# Substitutions in a minibinder against sugar efflux transporter B

The target was bacterial sugar efflux transporter B, possibly a single domain of it.

Target sequence: MVSFKHGDIFTFQLPNQKYIFGRILLDVKKQCIKPKLIDPNSPLSFYEGTILVEIYQALSENPTFTPSEILIPGFFLDPEPIKAGEWKIIDYQEVDPLQVEFPETLALVNGRQSFQRGEIILILPQKLDEDETYKIYPTITSPYALPKICLYQLGLTELLNPAQLKTMNLKRYDLRFSEHRSEIYQMLNENENQSYYQMSKRLGHDITRFY

Starting binder sequence: KITQVFQNEDPELGTVEFILLTSDGKRYSLKVDEADVKNIEEKLAELLENIDDLSEEEIEEIIKNLSR

Predicted complex (target, then binder):
């Protein structure tokens, strides 16, 4: 079983035989739960057993990392393919905690829709839409979905079947890719241009304590 | 008392896992077929509306029966 840590850069091949690269940003169990740094009812507790990763946009013919712009700026991932050695750790780049970003989701808190971003929980003051009163943005952590999600986000949709075109679009799981994002931030009276660090620090959280 | 409900989707298996977290950190989980999700959501909404009237054993039994 392969060990890994935040800062490790990993790679896997897409169906078009090209390599794509990601970096481990946070190990939820090792960095948040085992040190007892989060409340038992923190939304991060839901992601125990996952790692937060970011995925880079550049594709390569070789498993050699070259820095590029971010394709997916944070994704909670079941690390099984890394543990099994299917996805290879090939480099390292130290994580800056101030630049870590999280998926943005909707869940229910005490029966009410809530915005969740890392440790942040903010209950919506109004229903998002009468037709979507109980809408939850489901999360996705499947490592076998992630390569197909990457194809979708890269615009390589000819490599996806019709079912995958419906389910591999991040807007289904993550408000950062959804047309509803601005509406939700407006309801919350929050600025959507805040980094996670800026927003969470003001709300009483300090991501740097995990590092 | 159940404080958070969220869903984790597995599109490869066609399933959704519902995860319920309590205020003291206890976790309940049920995995259902995608086709059943709306029915389960309705039943969970009813459970949450009545949760203060139910014992821990009653909650566990209701959750167990939802996955059938």
């Amino acid at each position: 079983m392969v060990s890994f840590k935040h800062g490790d850069i990993f790679t896997f091949q897409l169906p078009n035989q090209k390599y794509i690269f990601g970096r481990i940003l946070l190990d939820v169990k090792k960095q948040c739960i085992k040190p007892k740094l989060i409340d038992p009812n923190s939304p991060l507790s839901f992601y125990e057993g996952t790692i937060l990763v970011e995925i880079y946009q550049a594709l390569s013919e070789n498993p050699t990392f070259t820095p590029s712009e971010i394709l997916i700026p944070g994704f909670f991932l079941d690390p099984e393919p890394i543990k099994a050695g299917e996805w290879k750790i090939i480099d390292y780049q130290e994580v800056d905690p101030l630049q870590v970003e999280f998926p943005e989701t909707l869940a229910l808190v005490n029966g009410r829709q809530s915005f969740q971003r890392g440790e942040i929980i903010l209950i919506l003051p109004q229903k998002l839409d009468e037709d979507e009163t109980y809408k939850i943005y489901p999360t996705i952590t499947s490592p076998y979905a992630l390569p197909k999600i990457c194809l979708y986000q890269l615009g390589l949709t000819e490599l996806l079947n019709p079912a995958q075109l419906k389910t591999m679009n991040l807007k289904r799981y993550d408000l950062r890719f959804s047309e509803h994002r601005s509406e939700i931030y407006q309801m919350l009276n929050e600025n959507e241009n805040q980094s996670y660090y800026q927003m969470s620090k003001r709300l009483g959280h300090d991501i740097t304590r995990f590092y | 008392k159940i404080t958070q409900v969220f869903q984790n989707e597995d599109p490869e298996l066609g399933t959704v896992e519902f995860i319920l977290l309590t205020s003291d950190g206890k976790r309940y989980s049920l995995k259902v077929d995608e086709a059943d999700v709306k029915n389960i959501e309705e039943k969970l909404a009813e459970l949450l509306e009545n949760i203060d009237d139910l014992s821990e054993e009653e909650i566990e039994e209701i959750i167990k029966n939802l996955s059938r």

All structures and binding outcomes here were computed, and none was measured experimentally.

Design 1. Q4K, in the binder's first strand, was predicted to strengthen binding. Lysine kept glutamine's hydrogen bond to the backbone of target N41 and traded one with target Q116 for packing against I121. Its long aliphatic stem and polar tip may suit this mixed surface. This design became the baseline.

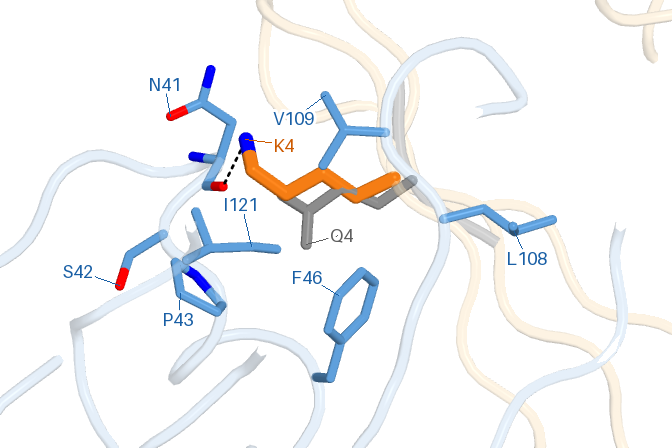
Q4K beside target N41, F46 and I121, with the old side chain gray, the new one orange and target residues blue. These views use one predicted model apiece and draw its polar contacts as dashes; the text goes by what most predictions agree on, which may be fewer bonds.

Design 2. E12Q+A45F ranked worse than the baseline and was dropped. Neutralizing binder loop residue E12 removed its salt bridge to target K148, while F45, in the first helix, only grazed target T133. Binder E9 also lost its hydrogen bond to target Y173. The missing charge pair was a plausible cause, but neither substitution was tested alone.

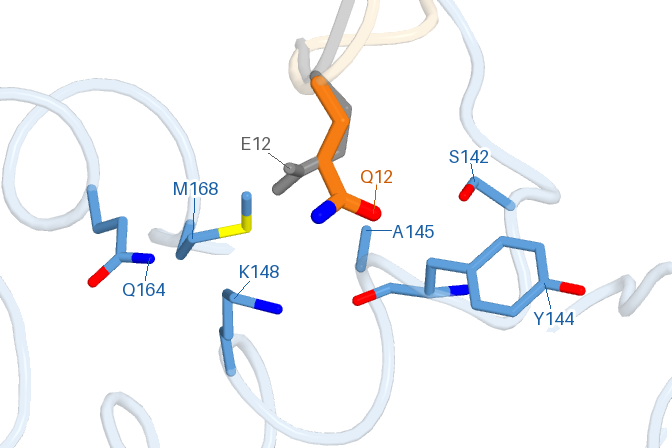
E12Q near target Y144, K148 and M168.

Design 3. T3M+E9L, both in the first strand, was expected to enhance affinity and was carried forward. Position 3 kept its backbone hydrogen bonds to target N110. Position 9 gave up a salt bridge to target R172, a hydrogen bond to Y173 and packing on P138, but still paired with the target's T139 backbone and lay against Y173. Leucine may suit that aromatic ring, although the credit could not be divided between the substitutions.

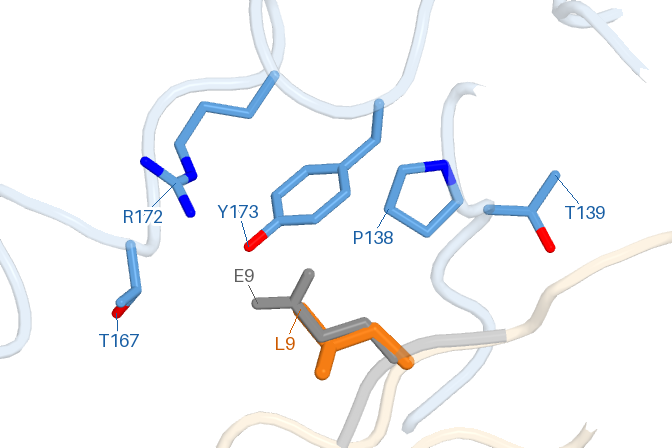
E9L with target P138, R172 and Y173.

Design 4. I19M+R27W ranked far worse, leaving the baseline unchanged. In the second strand, methionine rested on target F46 as isoleucine had. In the third, tryptophan lost arginine's hydrogen bond to the backbone of target S45 and found no lasting contact, which may have contributed to the decline.

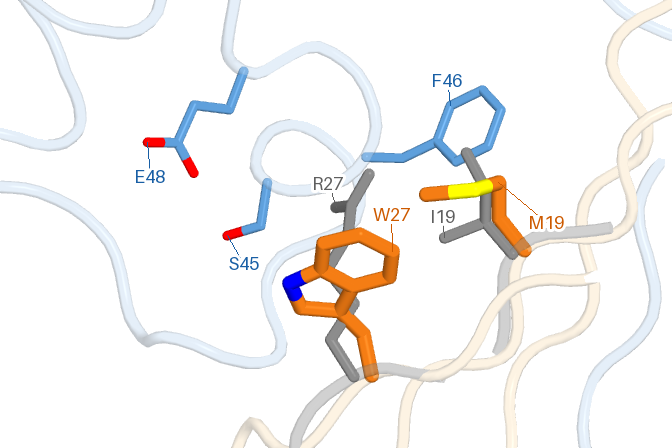
I19M+R27W around target S45, F46 and E48.

Design 5. K4M was predicted to weaken binding and was not kept. Methionine packed against target N41 and I121 but could not donate lysine's hydrogen bond to the N41 backbone. This suggested that the polar tip mattered at this strand position, along with the stem.

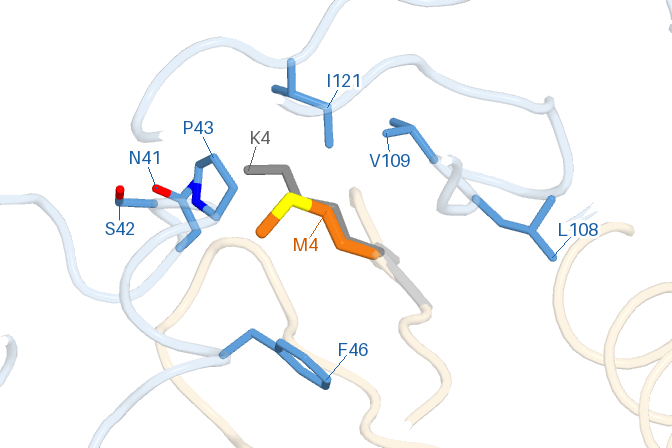
K4M beside target N41 and I121.

Design 6. For L21Q, in the second strand, the predicted effect was strongly negative. Leucine had only brushed the target around N41, S45 and F46, whereas glutamine hydrogen-bonded to S45 and packed on F46. The added contacts did not explain the result, and leucine stayed.

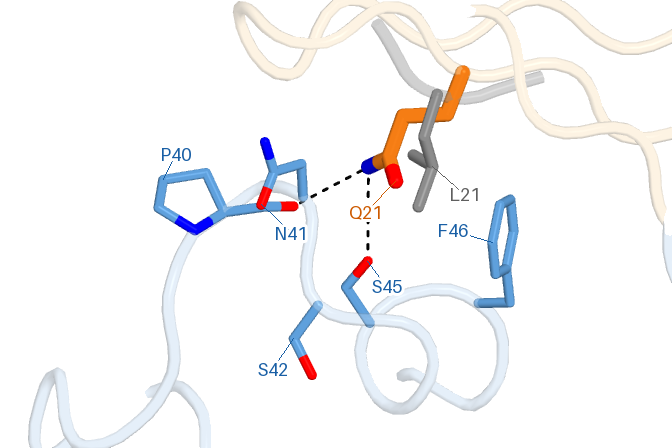
L21Q near target N41, S45 and F46.

Design 7. N8H, in the first strand, was expected to reduce affinity sharply and was discarded. Asparagine had hydrogen-bonded to target T139 and T141. Histidine instead bonded to the target's F46 backbone and leaned on Y47, while binder R27 lost its bond to target S45. The ring apparently could not replace a compact amide beside the two threonines.

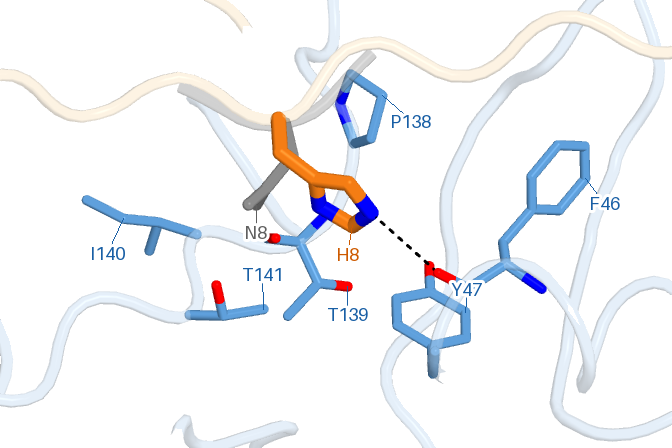
N8H among target F46, Y47, T139 and T141.

Design 8. L21S ranked far worse and was set aside. In place of leucine's glancing contacts, serine hydrogen-bonded to target N41 and touched F46, and binder R27 gained a salt bridge to target E48. Both polar replacements at position 21 thus added contacts yet fared poorly, perhaps because removing water from a polar group there cost more than its bond repaid.

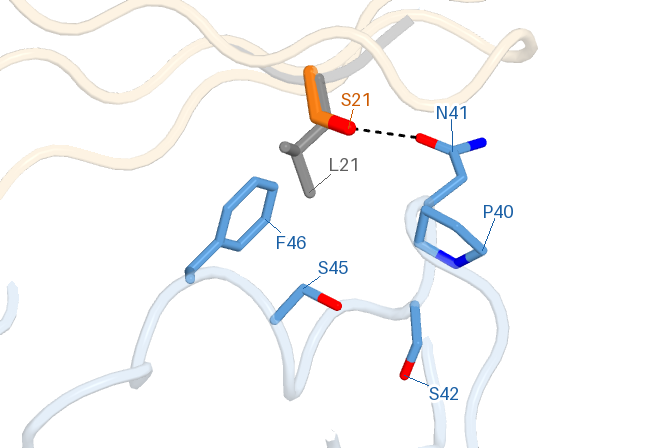
L21S with target N41, S45 and F46.

Design 9. E41L, in the first helix, left predicted binding about the same. Glutamate had skimmed target I136 and leucine skimmed target L108, so the position seemed peripheral. Binder S23 lost a backbone hydrogen bond to target N41 without evident cost. The baseline retained E41.

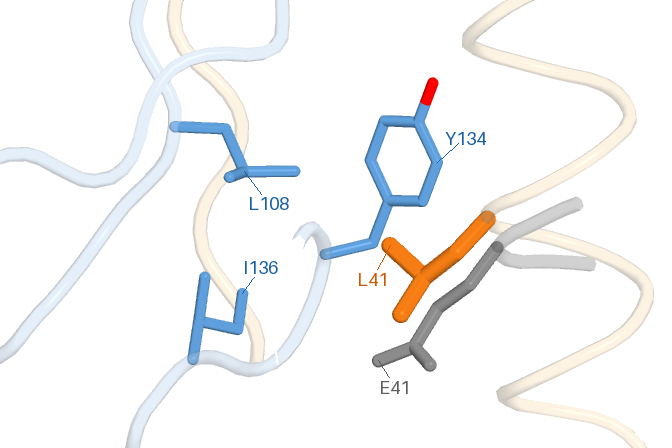
E41L near target L108, Y134 and I136.

Design 10. F6W+A45R had a negative predicted effect and was not adopted. In the first strand, phenylalanine had packed on target F46 and A107, whereas tryptophan met F46, Y47 and T139 and hydrogen-bonded to Y47. Binder R45 reached from the helix to target Y134. These contacts offered no clear explanation, and either substitution could have been responsible.

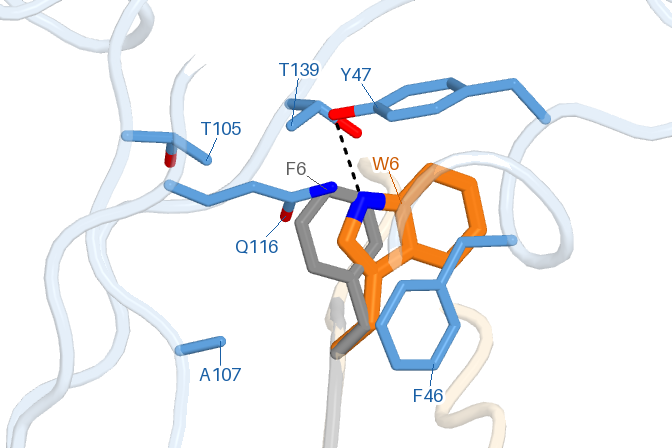
F6W among target F46, Y47, A107 and T139.

Design 11. L9I ranked level with the baseline, which kept leucine. Isoleucine preserved the backbone pairing with target T139 and the packing on Y173, and added contact with P138. This strand position appeared to accept either aliphatic shape.

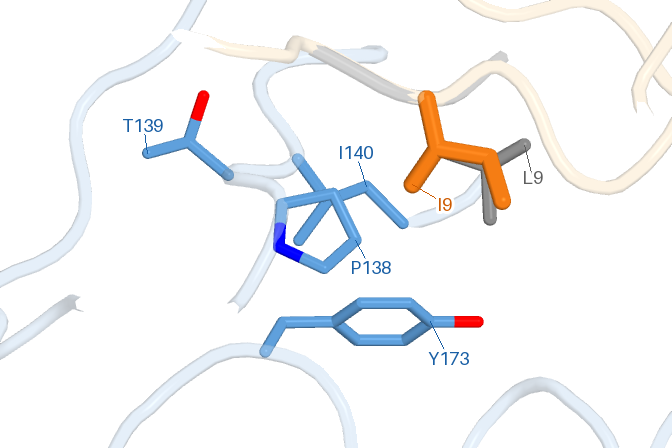
L9I beside target P138, T139 and Y173.

Design 12. S23H+R27I was predicted to weaken binding greatly and was dropped. Loop position 23 kept its backbone hydrogen bond to target N41, but I27 lost arginine's bond to the target's S45 backbone and made no stable contact. As in design 4, this pointed to a role for arginine as a long hydrogen-bond donor, though neither design isolated it.

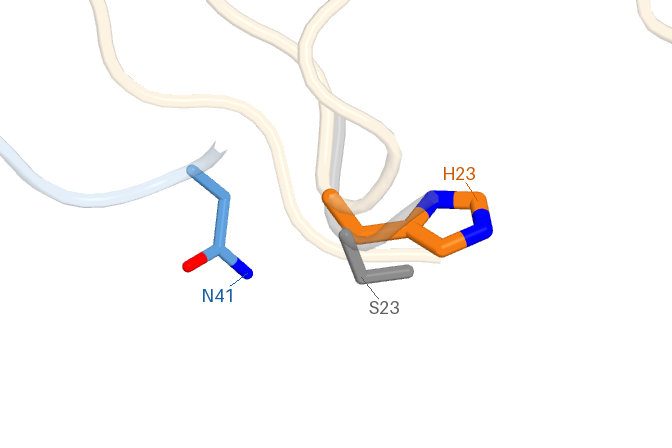
S23H next to target N41.

Design 13. With N8S, expected affinity fell steeply, so asparagine remained. Serine lost the hydrogen bonds to target T139 and T141, probably because it was too short, and neighboring binder Q7 lost a backbone bond to target T139. A new salt bridge between binder E34 and target R172 did not compensate.

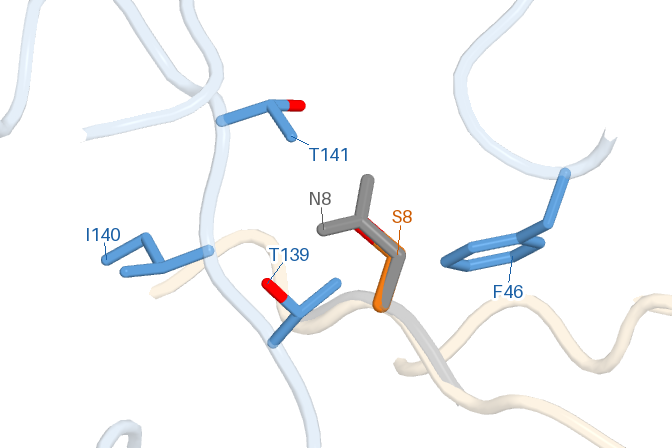
N8S near target F46, T139 and T141.

Design 14. F6M ranked better and became the baseline. Methionine kept phenylalanine's contact with target F46, left A107, and reached Y47, Q116 and T139. A flexible nonpolar chain may have fitted this patch more comfortably than a rigid ring. Elsewhere, binder P11, E12 and L21 gained packing on target T167, M168 and S45, respectively, while binder V5 stopped packing on target L108.

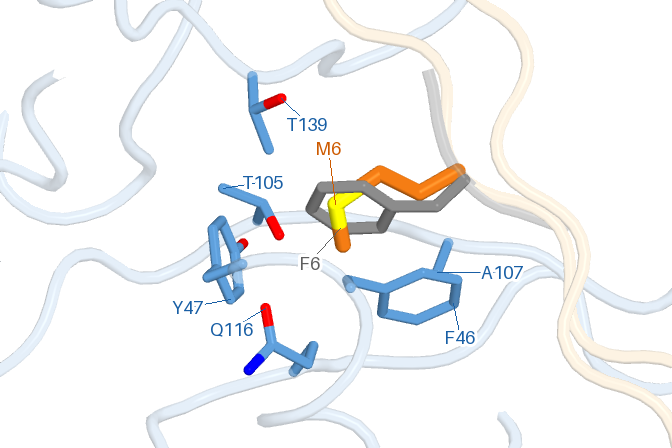
F6M among target F46, Y47, Q116 and T139.

Design 15. The predicted effect of M3Q was strongly negative, and methionine stayed. Glutamine maintained the strand's backbone pairing with target N110 and added a hydrogen bond to target N41. However, binder K1 and L48 both lost contacts with N110, so the cost may have been indirect.

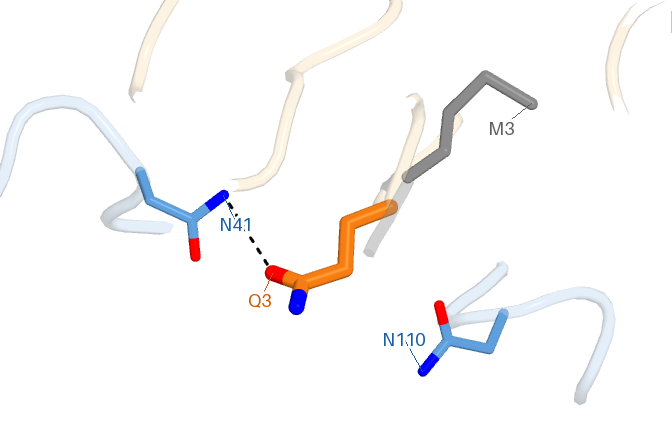
M3Q with target N41 and N110.

Design 16. M3Y also ranked far worse and was discarded. Tyrosine made the same backbone hydrogen bonds to target N110 as methionine, so its own contacts did not account for the drop. Farther along, binder V5 regained packing on target L108, and binder E12 lost it on target M168.

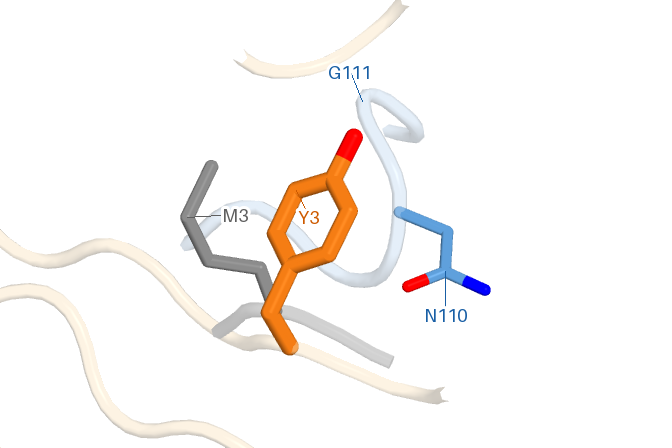
M3Y beside target N110 and G111.

Design 17. K4I+M6F was expected to reduce affinity substantially and was not retained. Isoleucine added packing on target V109 and I121 but gave up the hydrogen bond to the N41 backbone. Phenylalanine touched methionine's partners plus target A107, yet the packing that binder P11, E12 and L21 had gained in design 14 disappeared. Designs 5 and 14 suggested that both substitutions could have contributed.

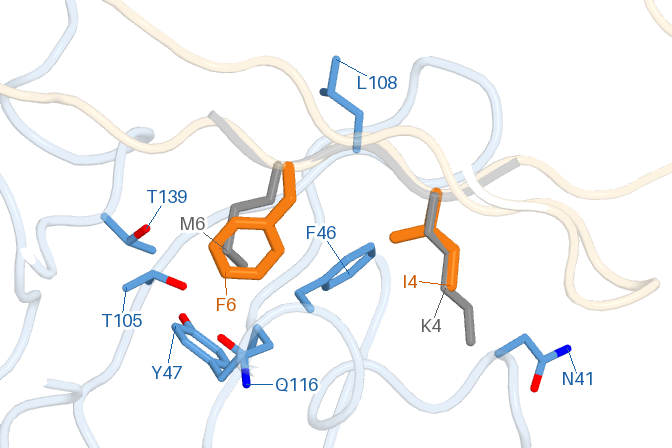
K4I+M6F around target N41, F46, Y47 and Q116.

Design 18. N8T+P11T ranked far worse, and the baseline stood. Binder N8 had hydrogen-bonded to target T141, and the loop proline had nestled against target I140, T167 and M168. The altered binder could not be placed reliably on the target, so its new contacts and each substitution's share of the effect remained unknown.

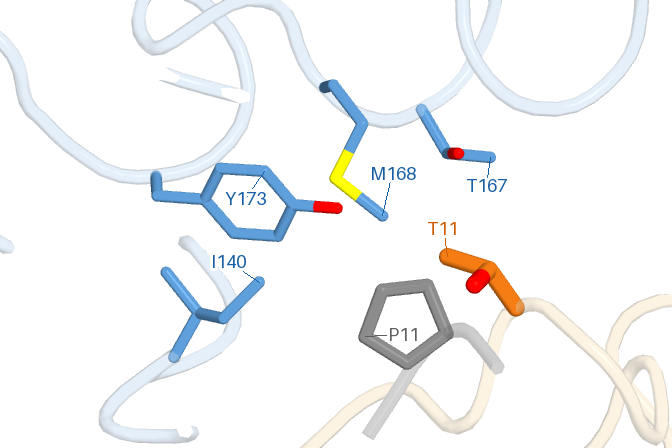
P11T with target I140, T167 and M168.

The best overall was design 14, which carried T3M+Q4K+F6M+E9L. It ranked far better than the starting binder, and its interface was predicted with confidence.

Final binder sequence: KIMKVMQNLDPELGTVEFILLTSDGKRYSLKVDEADVKNIEEKLAELLENIDDLSEEEIEEIIKNLSR

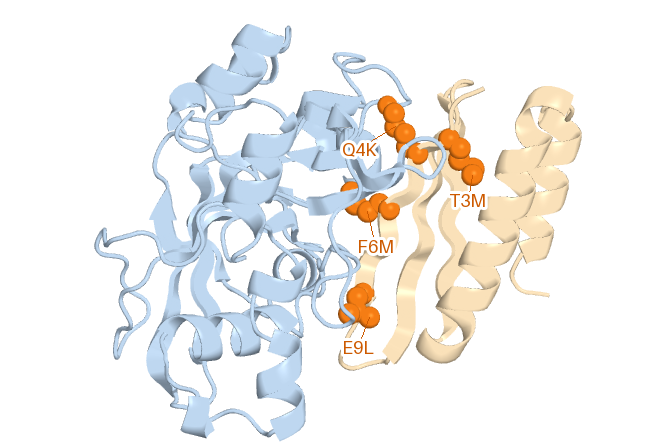
The final complex, with the target pale blue, the binder pale orange and the side chains of T3M+Q4K+F6M+E9L as orange spheres.

The predictions favored a binder whose first strand carried the interface, pairing its backbone with target N110, L108 and T139. Along that strand they preferred methionine at position 3, for unclear reasons, a long hydrogen-bond donor (lysine) at 4, flexible nonpolar methionine at 6 and asparagine's compact amide at 8. Either leucine or isoleucine served at 9, against target Y173. Leucine was favored at 21, beside target F46. Evidence from paired substitutions also supported keeping the binder's P11 for packing, acidic E12 opposite target K148, and R27 for bonding to the target's backbone.

The predictions argued against glutamine or tyrosine at binder position 3, purely nonpolar residues at 4, aromatic rings at 6, replacing N8, and polar residues at 21. Extra contacts alone were a poor guide, since several designs gained hydrogen bonds and still ranked worse.